Mutations in a minibinder directed at the Lin0093 protein

The target is the Lin0093 protein, or possibly one domain of it. Its site combines helix, strand and loop residues, and offers aromatic, aliphatic and polar side chains.

Target sequence: MILYGVVTYNEVTEWTTDFLTAKKWLENAKQVFYDGELDEDYYVALIKLDVEAFLYDKYDKETDLSDQLHDEAETMKEYCLLLDDDGTYMVKEVAK

Starting binder sequence: SRRSERRAFRSRADADAEIRRLIRELRARGTPRALFLADIFEMLHETGGPSSDFAYEYLMDLL

Backbone model:
Amino acid sequence: MILYGVVTYNEVTEWTTDFLTAKKWLENAKQVFYDGELDEDYYVALIKLDVEAFLYDKYDKETDLSDQLHDEAETMKEYCLLLDDDGTYMVKEVAK
Amino acid sequence: SRRSERRAFRSRADADAEIRRLIRELRARGTPRALFLADIFEMLHETGGPSSDFAYEYLMDLL
């Protein structure tokens, strides 16, 4: 079972098994850049986790589930603010 | 099949009750993996939609 999540504001608040839903969340999260959040540390990422590969022996029910999933998740795509040639911040995909 | 018959809910309340029952059974196993998966399925059920349907099918295969 693969879980998909979207990182916004350094947090993951929702997870889904449906990749198309996760892609929709990603596009919505990218729109937040245009709503006035110009923090240089802000980024948006699409992440995935194979539940079968999770280290469940380390699972702590008293710790936030999303934080523990995020710690083991893989990044699929990442977007951040980069300076353009004219000195304007633009949302760009981080090259791999 | 037996699993197809278990998925034939008459109402949303019946589907919710069945999913909560299966999560409770999973927690009763008490292993670290079972407790982790129970919390995953509870989260996916609260999200709803395609994730809730997928979680139900996966949970049926575990139990």
């Amino acid at each position: 079972m693969i879980l998909y999540g979207v990182v916004t504001y350094n947090e993951v608040t929702e997870w889904t098994t449906d990749f198309l839903t996760a892609k929709k969340w990603l596009e919505n999260a990218k729109q937040v850049f245009y709503d006035g959040e110009l923090d240089e540390d802000y980024y948006v990422a699409l992440i995935k986790l194979d539940v079968e590969a999770f280290l469940y022996d380390k699972y702590d029910k008293e710790t936030d589930l999303s934080d523990q999933l995020h710690d083991e998740a893989e990044t699929m795509k990442e977007y951040c603010l980069l300076l353009d040639d004219d000195g304007t911040y633009m949302v760009k995909e981080v090259a791999k | 099949s037996r699993r197809s018959e278990r998925r034939a809910f008459r109402s949303r309340a019946d589907a919710d009750a069945e999913i909560r029952r299966l999560i409770r059974e999973l927690r009763a196993r008490g292993t670290p993996r079972a407790l982790f998966l129970a919390d995953i399925f509870e989260m996916l059920h609260e999200t709803g939609g395609p994730s809730s349907d997928f979680a139900y099918e996966y949970l049926m295969d575990l139990l």

The 63-residue binder lays its second helix across target Leu3, Trp15, Phe54, Tyr56, Tyr59, Leu65 and Leu69, while the following loop and third helix meet target Met1, Thr16 and Thr17. All complexes are computed models, and every outcome is predicted from them rather than measured. Each design is made from, and compared with, the best sequence so far, called the template. Mutated positions always belong to the binder.

For this binder, glutamate in place of Met43 together with arginine in place of Tyr58 is predicted to hinder binding. In the template, Met43 rests against target Trp15 and Leu65, while Tyr58 touches target Met1 and hydrogen-bonds to target Glu52. The design has no reliable placement on the target. Charged groups probably suit these partly nonpolar surroundings poorly, although the two effects cannot be separated.

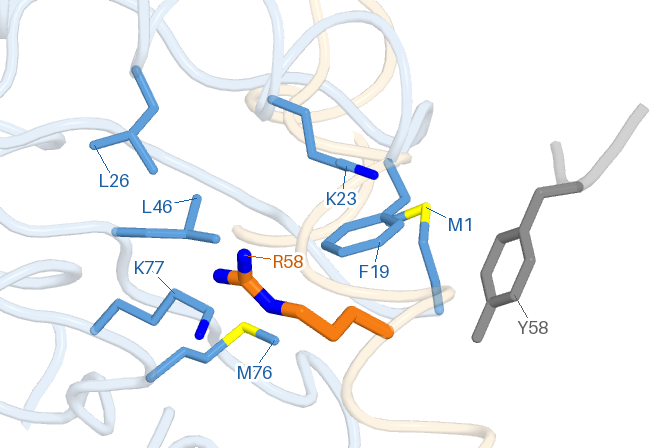
Arginine (orange) in place of Tyr58 (gray), laid onto the template's pose, with target residues including Met1, Phe19 and Lys23 in blue. Dashes in these pictures mark polar contacts in a single prediction; the description keeps to bonds found in a majority of the models.

With isoleucine in place of Thr47, predicted binding is greatly weakened relative to the template. Thr47, late in the second helix, only grazes target Trp15, and the mutant cannot be positioned with confidence. So light a contact does not explain so large a loss.

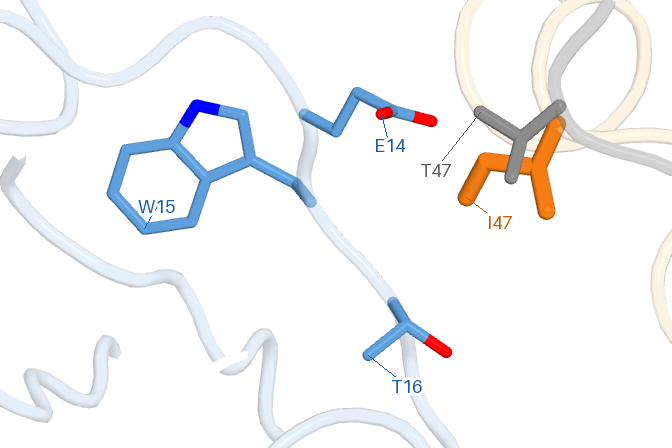
Isoleucine in place of Thr47, laid onto the template's pose near target Glu14, Trp15 and Thr16.

Here methionine in place of Thr47 is examined, and modelled binding is sharply diminished by it. No dependable contact replaces the light touch on target Trp15. Since branched and flexible nonpolar side chains both fare badly, the small size or hydroxyl group of threonine may matter.

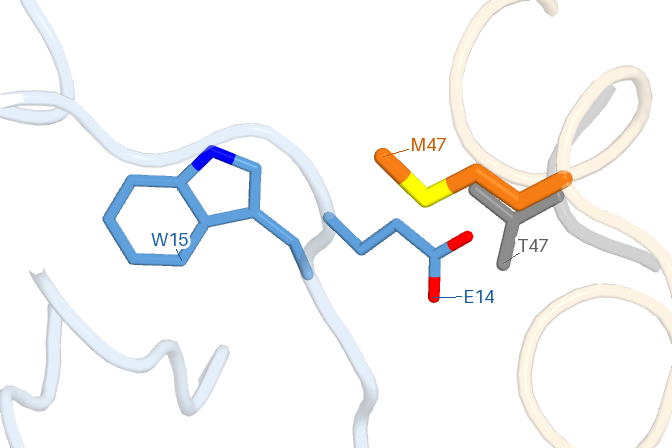
Methionine in place of Thr47, beside target Glu14 and Trp15.

Valine in place of binder Phe54 is expected to weaken the complex. The phenylalanine reaches from the third helix to target Met1 and Thr17, whereas the valine design has an uncertain binding mode. Valine may be too short to reach this surface, and its branching near the backbone is generally unfavorable in helices.

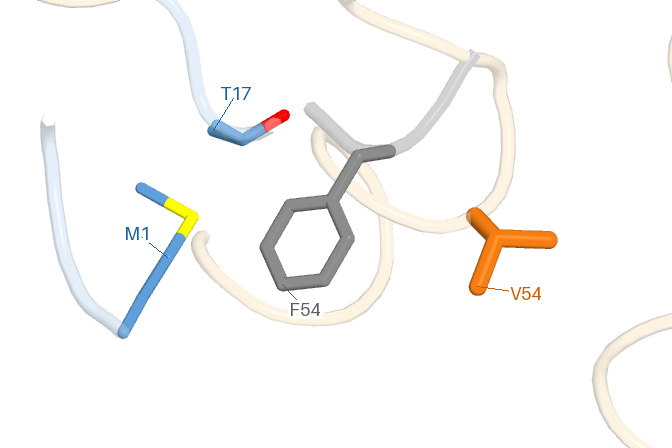
Valine in place of binder Phe54, with target Met1 and Thr17.

With arginine in place of Phe36 and isoleucine in place of Tyr58, the binder's hold is predicted to loosen greatly. Phe36 nestles among target Phe54, Tyr56, Tyr59, Leu65 and Leu69, a hydrophobic cluster where burying a charge should be costly. Isoleucine also lacks the hydroxyl that Tyr58 offers to target Glu52. No convincing complex emerges, and either mutation could be responsible.

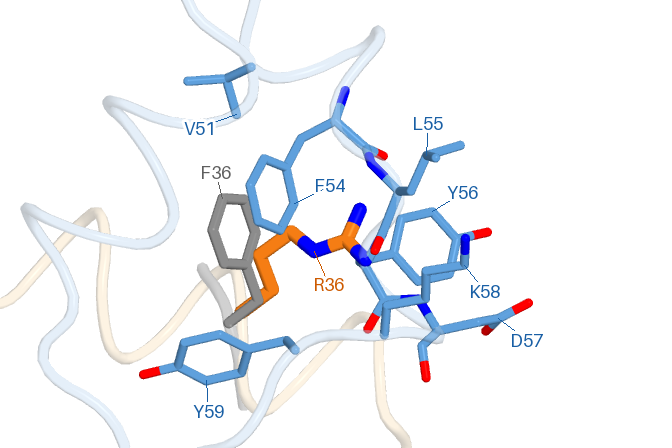
Arginine in place of Phe36, laid onto the template's pose among target Phe54, Tyr56 and Tyr59.

Arginine in place of both Asp39 and Met43 is computed to be strongly affinity-reducing. Asp39 lies against target Tyr59 and hydrogen-bonds to it, while Met43, one helical turn along, covers target Trp15 and Leu65. The new contacts cannot be assigned reliably. Two long, positive side chains plausibly disturb both interactions and may repel each other.

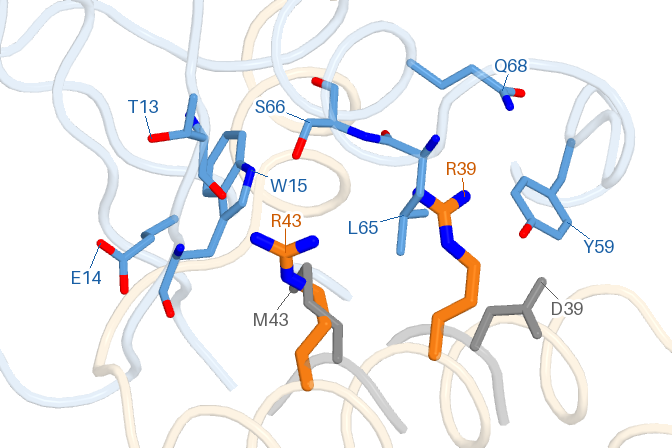
Arginine in place of Asp39 and Met43, laid onto the template's pose near target Trp15, Tyr59 and Leu65.

For this binder, phenylalanine in place of Leu44 severely hinders predicted binding. Leu44 fits between target Met1, Leu3 and Thr17, and the mutant finds no well-defined position. Both side chains are hydrophobic, so the likely difficulty is the bulk and rigidity of the ring.

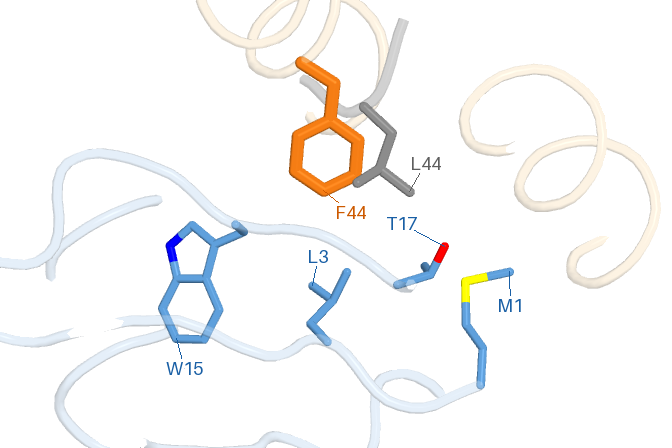
Phenylalanine in place of Leu44, with target Met1, Leu3, Trp15 and Thr17.

With glutamate in place of binder Phe54, predicted binding is improved relative to the template. Glutamate gives up the contact with target Met1 but stays against target Thr17 and adds a hydrogen bond to it. Elsewhere, binder Phe36 and Leu37 gain contact with target Val51. A side chain with enough reach and a polar tip, both lacking in valine, appears to suit this part of the site. This design becomes the template.

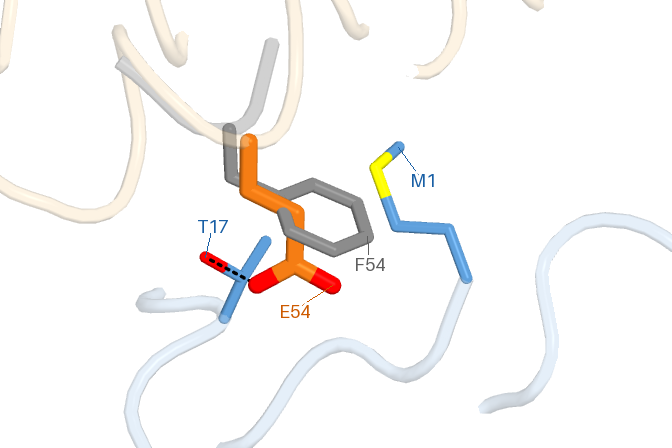
Glutamate in place of binder Phe54, with target Met1 and Thr17.

Here leucine in place of Ile40 is examined, and computed binding is diminished by it. Isoleucine touches target Leu3, Leu65 and Leu69; leucine keeps Leu3 but trades the others for target Val51. Binder Pro32 also loses target Tyr56, and binder Phe36 and Leu37 lose target Val51. The altered branching seems to change how the helix sits, and the template keeps Ile40.

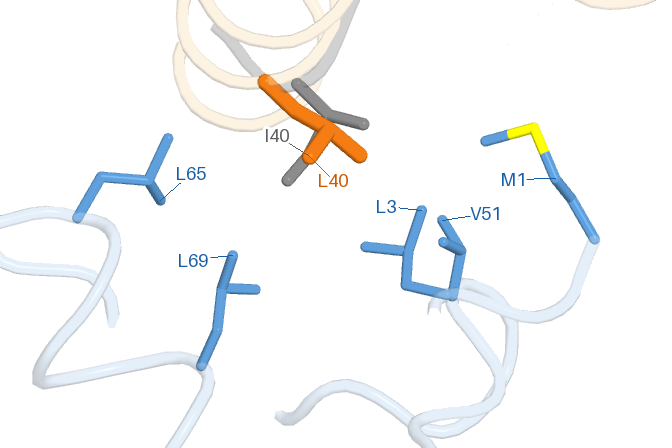
Leucine in place of Ile40, among target Leu3, Val51, Leu65 and Leu69.

Tryptophan in place of Pro32 is expected to weaken the complex. Proline, early in the second helix, rests on target Tyr56, while tryptophan lies against target Lys61 instead. Binder Met43 gains target Leu69, and binder Phe36 loses target Val51. Contact with a flexible lysine may be a poor exchange for that with a tyrosine ring, and proline may also help start the helix.

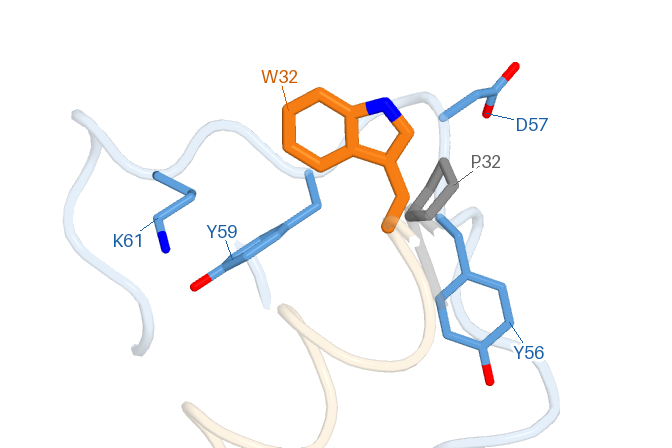
Tryptophan in place of Pro32, near target Tyr56, Tyr59 and Lys61.

With phenylalanine in place of Glu54 and threonine in place of Ala55, the binder's hold is predicted to stay about the same. Phenylalanine recovers target Met1 and still touches target Thr17, without the hydrogen bond. Ala55 brushes target Met1, whereas threonine makes no consistent contact. Binder Met43 gains target Leu69, while binder Leu37 and Leu44 lose target Val51 and Met1, respectively. Threonine may offset the loss of glutamate, but the contacts do not show how. The template is unchanged.

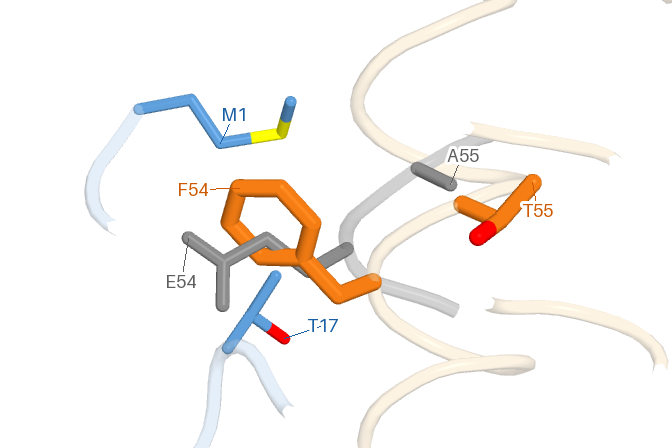
Phenylalanine in place of Glu54 and threonine in place of Ala55, with target Met1 and Thr17.

Asparagine in place of Ser51 is predicted to be affinity-reducing. From the binder's loop, serine hydrogen-bonds to target Thr16 and to the backbone of target Thr17. Asparagine loses these bonds and only skims Thr17, which suggests that its longer amide does not fit a spacing suited to a short hydroxyl.

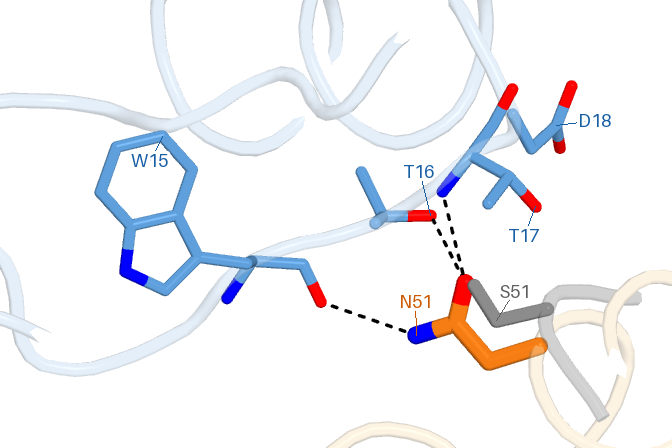
Asparagine in place of Ser51, beside target Trp15, Thr16, Thr17 and Asp18.

For this binder, leucine in place of both Arg33 and Asp39 greatly hinders modelled binding. Arg33 forms a salt bridge with target Glu52 and leans on target Tyr56, and Asp39 hydrogen-bonds to target Tyr59. Leucine can supply neither polar interaction, which may explain why no trustworthy arrangement is found. The share of each mutation is unknown.

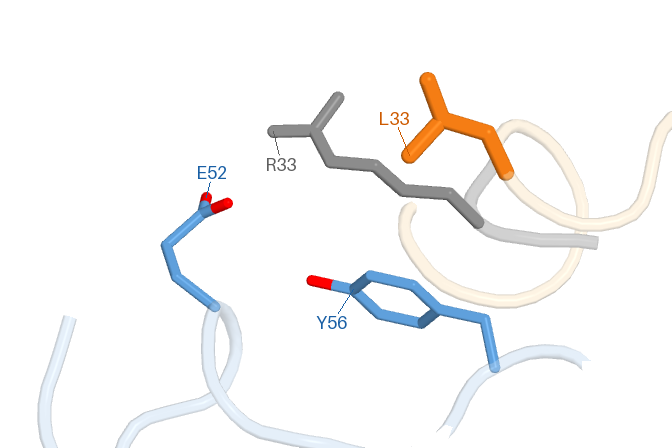
Leucine in place of Arg33, laid onto the template's pose near target Glu52 and Tyr56.

With methionine in place of Ile40 and alanine in place of Leu44, predicted binding is much weakened relative to the template. The original pair forms a ridge over target Met1, Leu3, Thr17, Leu65 and Leu69, and the design's placement is unresolved. Alanine probably leaves a gap, while flexible methionine may reproduce the fit of isoleucine poorly.

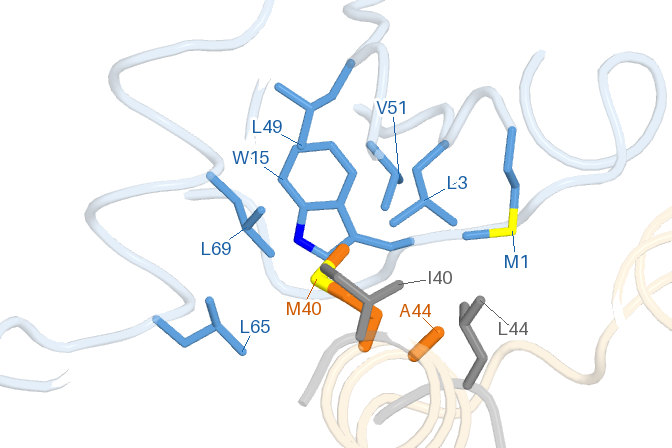
Methionine in place of Ile40 and alanine in place of Leu44, with target Met1, Leu3, Trp15, Leu65 and Leu69.

Here isoleucine in place of Pro32 and serine in place of Phe36 are examined together, and computed binding is greatly diminished. In the template, Pro32 meets target Tyr56, and Phe36 meets target Val51, Phe54, Tyr56, Tyr59 and Leu69. The mutant cannot be placed with any certainty. Small, polar serine would leave the aromatic cluster unfilled, although losing proline may contribute too.

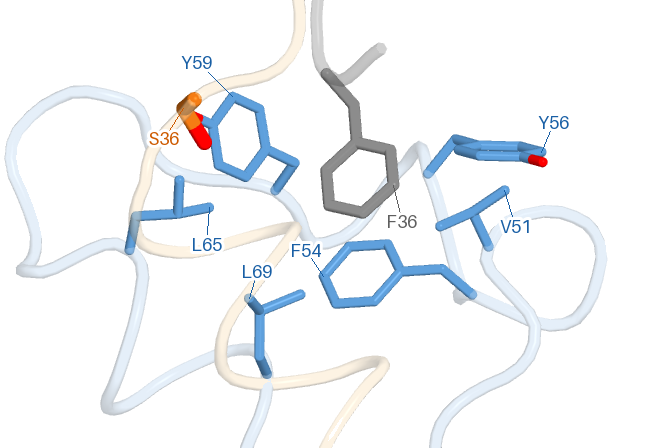
Serine in place of Phe36, laid onto the template's pose among target Phe54, Tyr56, Tyr59 and Leu69.

Phenylalanine in place of both Arg33 and Tyr58 is expected to weaken the complex greatly. Both original residues engage target Glu52, through a salt bridge and a hydrogen bond respectively, and they also touch target Tyr56 and Met1. The model settles on no clear binding mode. Removing these polar partners of the target carboxylate is a plausible cause, but neither mutation is tested alone.

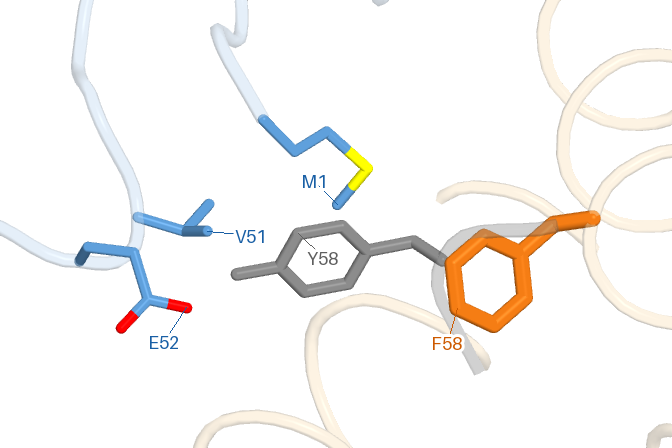
Phenylalanine in place of Tyr58, laid onto the template's pose near target Met1, Val51 and Glu52.

With leucine in place of Ile40 and isoleucine in place of Pro50, the binder's hold is predicted to tighten greatly. Leu40 again keeps target Leu3 and exchanges target Leu65 and Leu69 for Val51. Pro50 scarcely reaches target Thr17 and Asp18, whereas Ile50 sits against Thr17. The backbone of neighboring binder Gly49 now hydrogen-bonds to target Thr16 and to the backbone of target Thr17. Binder Leu44 gains target Trp15 and loses target Met1, and binder Phe36 and Leu37 lose target Val51.

Because Leu40 alone is unfavorable in the same template, the gain points to Ile50, by itself or in cooperation with Leu40. Replacing proline probably frees the loop to pair with the target backbone while adding nonpolar contact with threonine. Both mutations pass into the template.

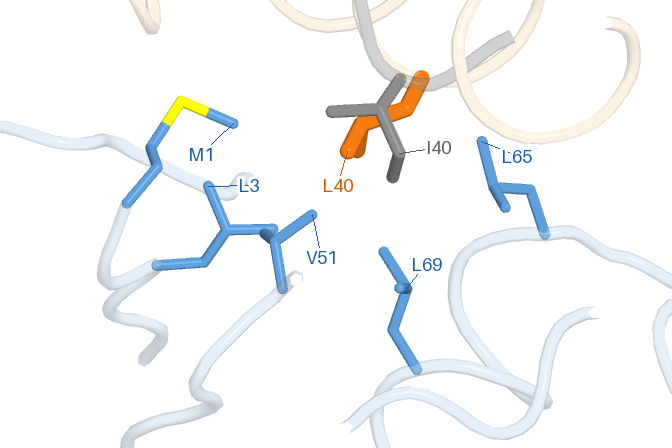
Leucine in place of Ile40, with target Met1, Leu3, Val51, Leu65 and Leu69.

Leucine in place of Phe36 combined with alanine in place of Leu40 is computed to be strongly affinity-reducing. Phe36 fills the cluster of target Phe54, Tyr56, Tyr59, Leu65 and Leu69, and Leu40 covers target Leu3 and Val51. The design yields no credible bound position. Shrinking both side chains probably hollows out the hydrophobic center of the interface, and neither mutation is kept.

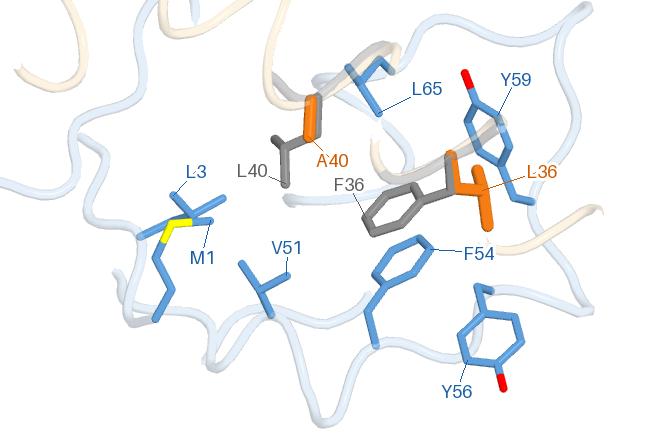
Leucine in place of Phe36 and alanine in place of Leu40, laid onto the template's pose among target Leu3, Val51, Phe54, Tyr56 and Tyr59.

The best design overall carries leucine in place of Ile40, isoleucine in place of Pro50 and glutamate in place of binder Phe54. Its predicted binding is far better than that of the starting binder, and its interface is modelled with confidence.

Final binder sequence: SRRSERRAFRSRADADAEIRRLIRELRARGTPRALFLADLFEMLHETGGISSDEAYEYLMDLL

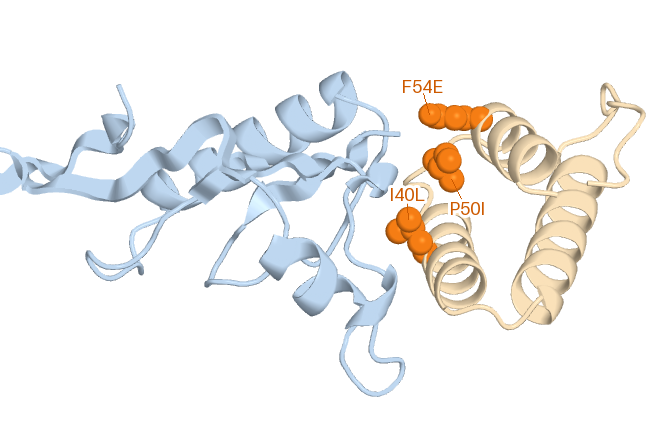
The whole final complex, with the target in pale blue, the binder in pale orange and the side chains that differ from the start as orange spheres.

The predictions favor a binder helix with a closely fitted hydrophobic face. Phe36 supplies an aromatic ring to the cluster around target Phe54, Tyr56 and Tyr59. Medium-sized nonpolar side chains at binder positions 40, 43 and 44 cover target Leu3, Trp15, Val51 and Leu65, with leucine at 40 favored only alongside Ile50. Binder Phe41 and Tyr58 cover target Met1. At the rim, the preferred designs retain Arg33 against target Tyr56 and Asp39 as a hydrogen-bond partner for target Tyr59, though the evidence for these two, as for Phe36, Met43 and Tyr58, comes from paired mutations.

At target Thr16 and Thr17, the predictions favor hydrogen bonding, supplied by the backbone of binder Gly49 next to Ile50 and by glutamate at binder position 54. They also favor keeping binder Pro32, Thr47 and Ser51 over the larger replacements tried. They disfavor putting charges or much smaller side chains into the hydrophobic face, a ring at position 44, valine at position 54, and nonpolar substitutes for the charged rim residues.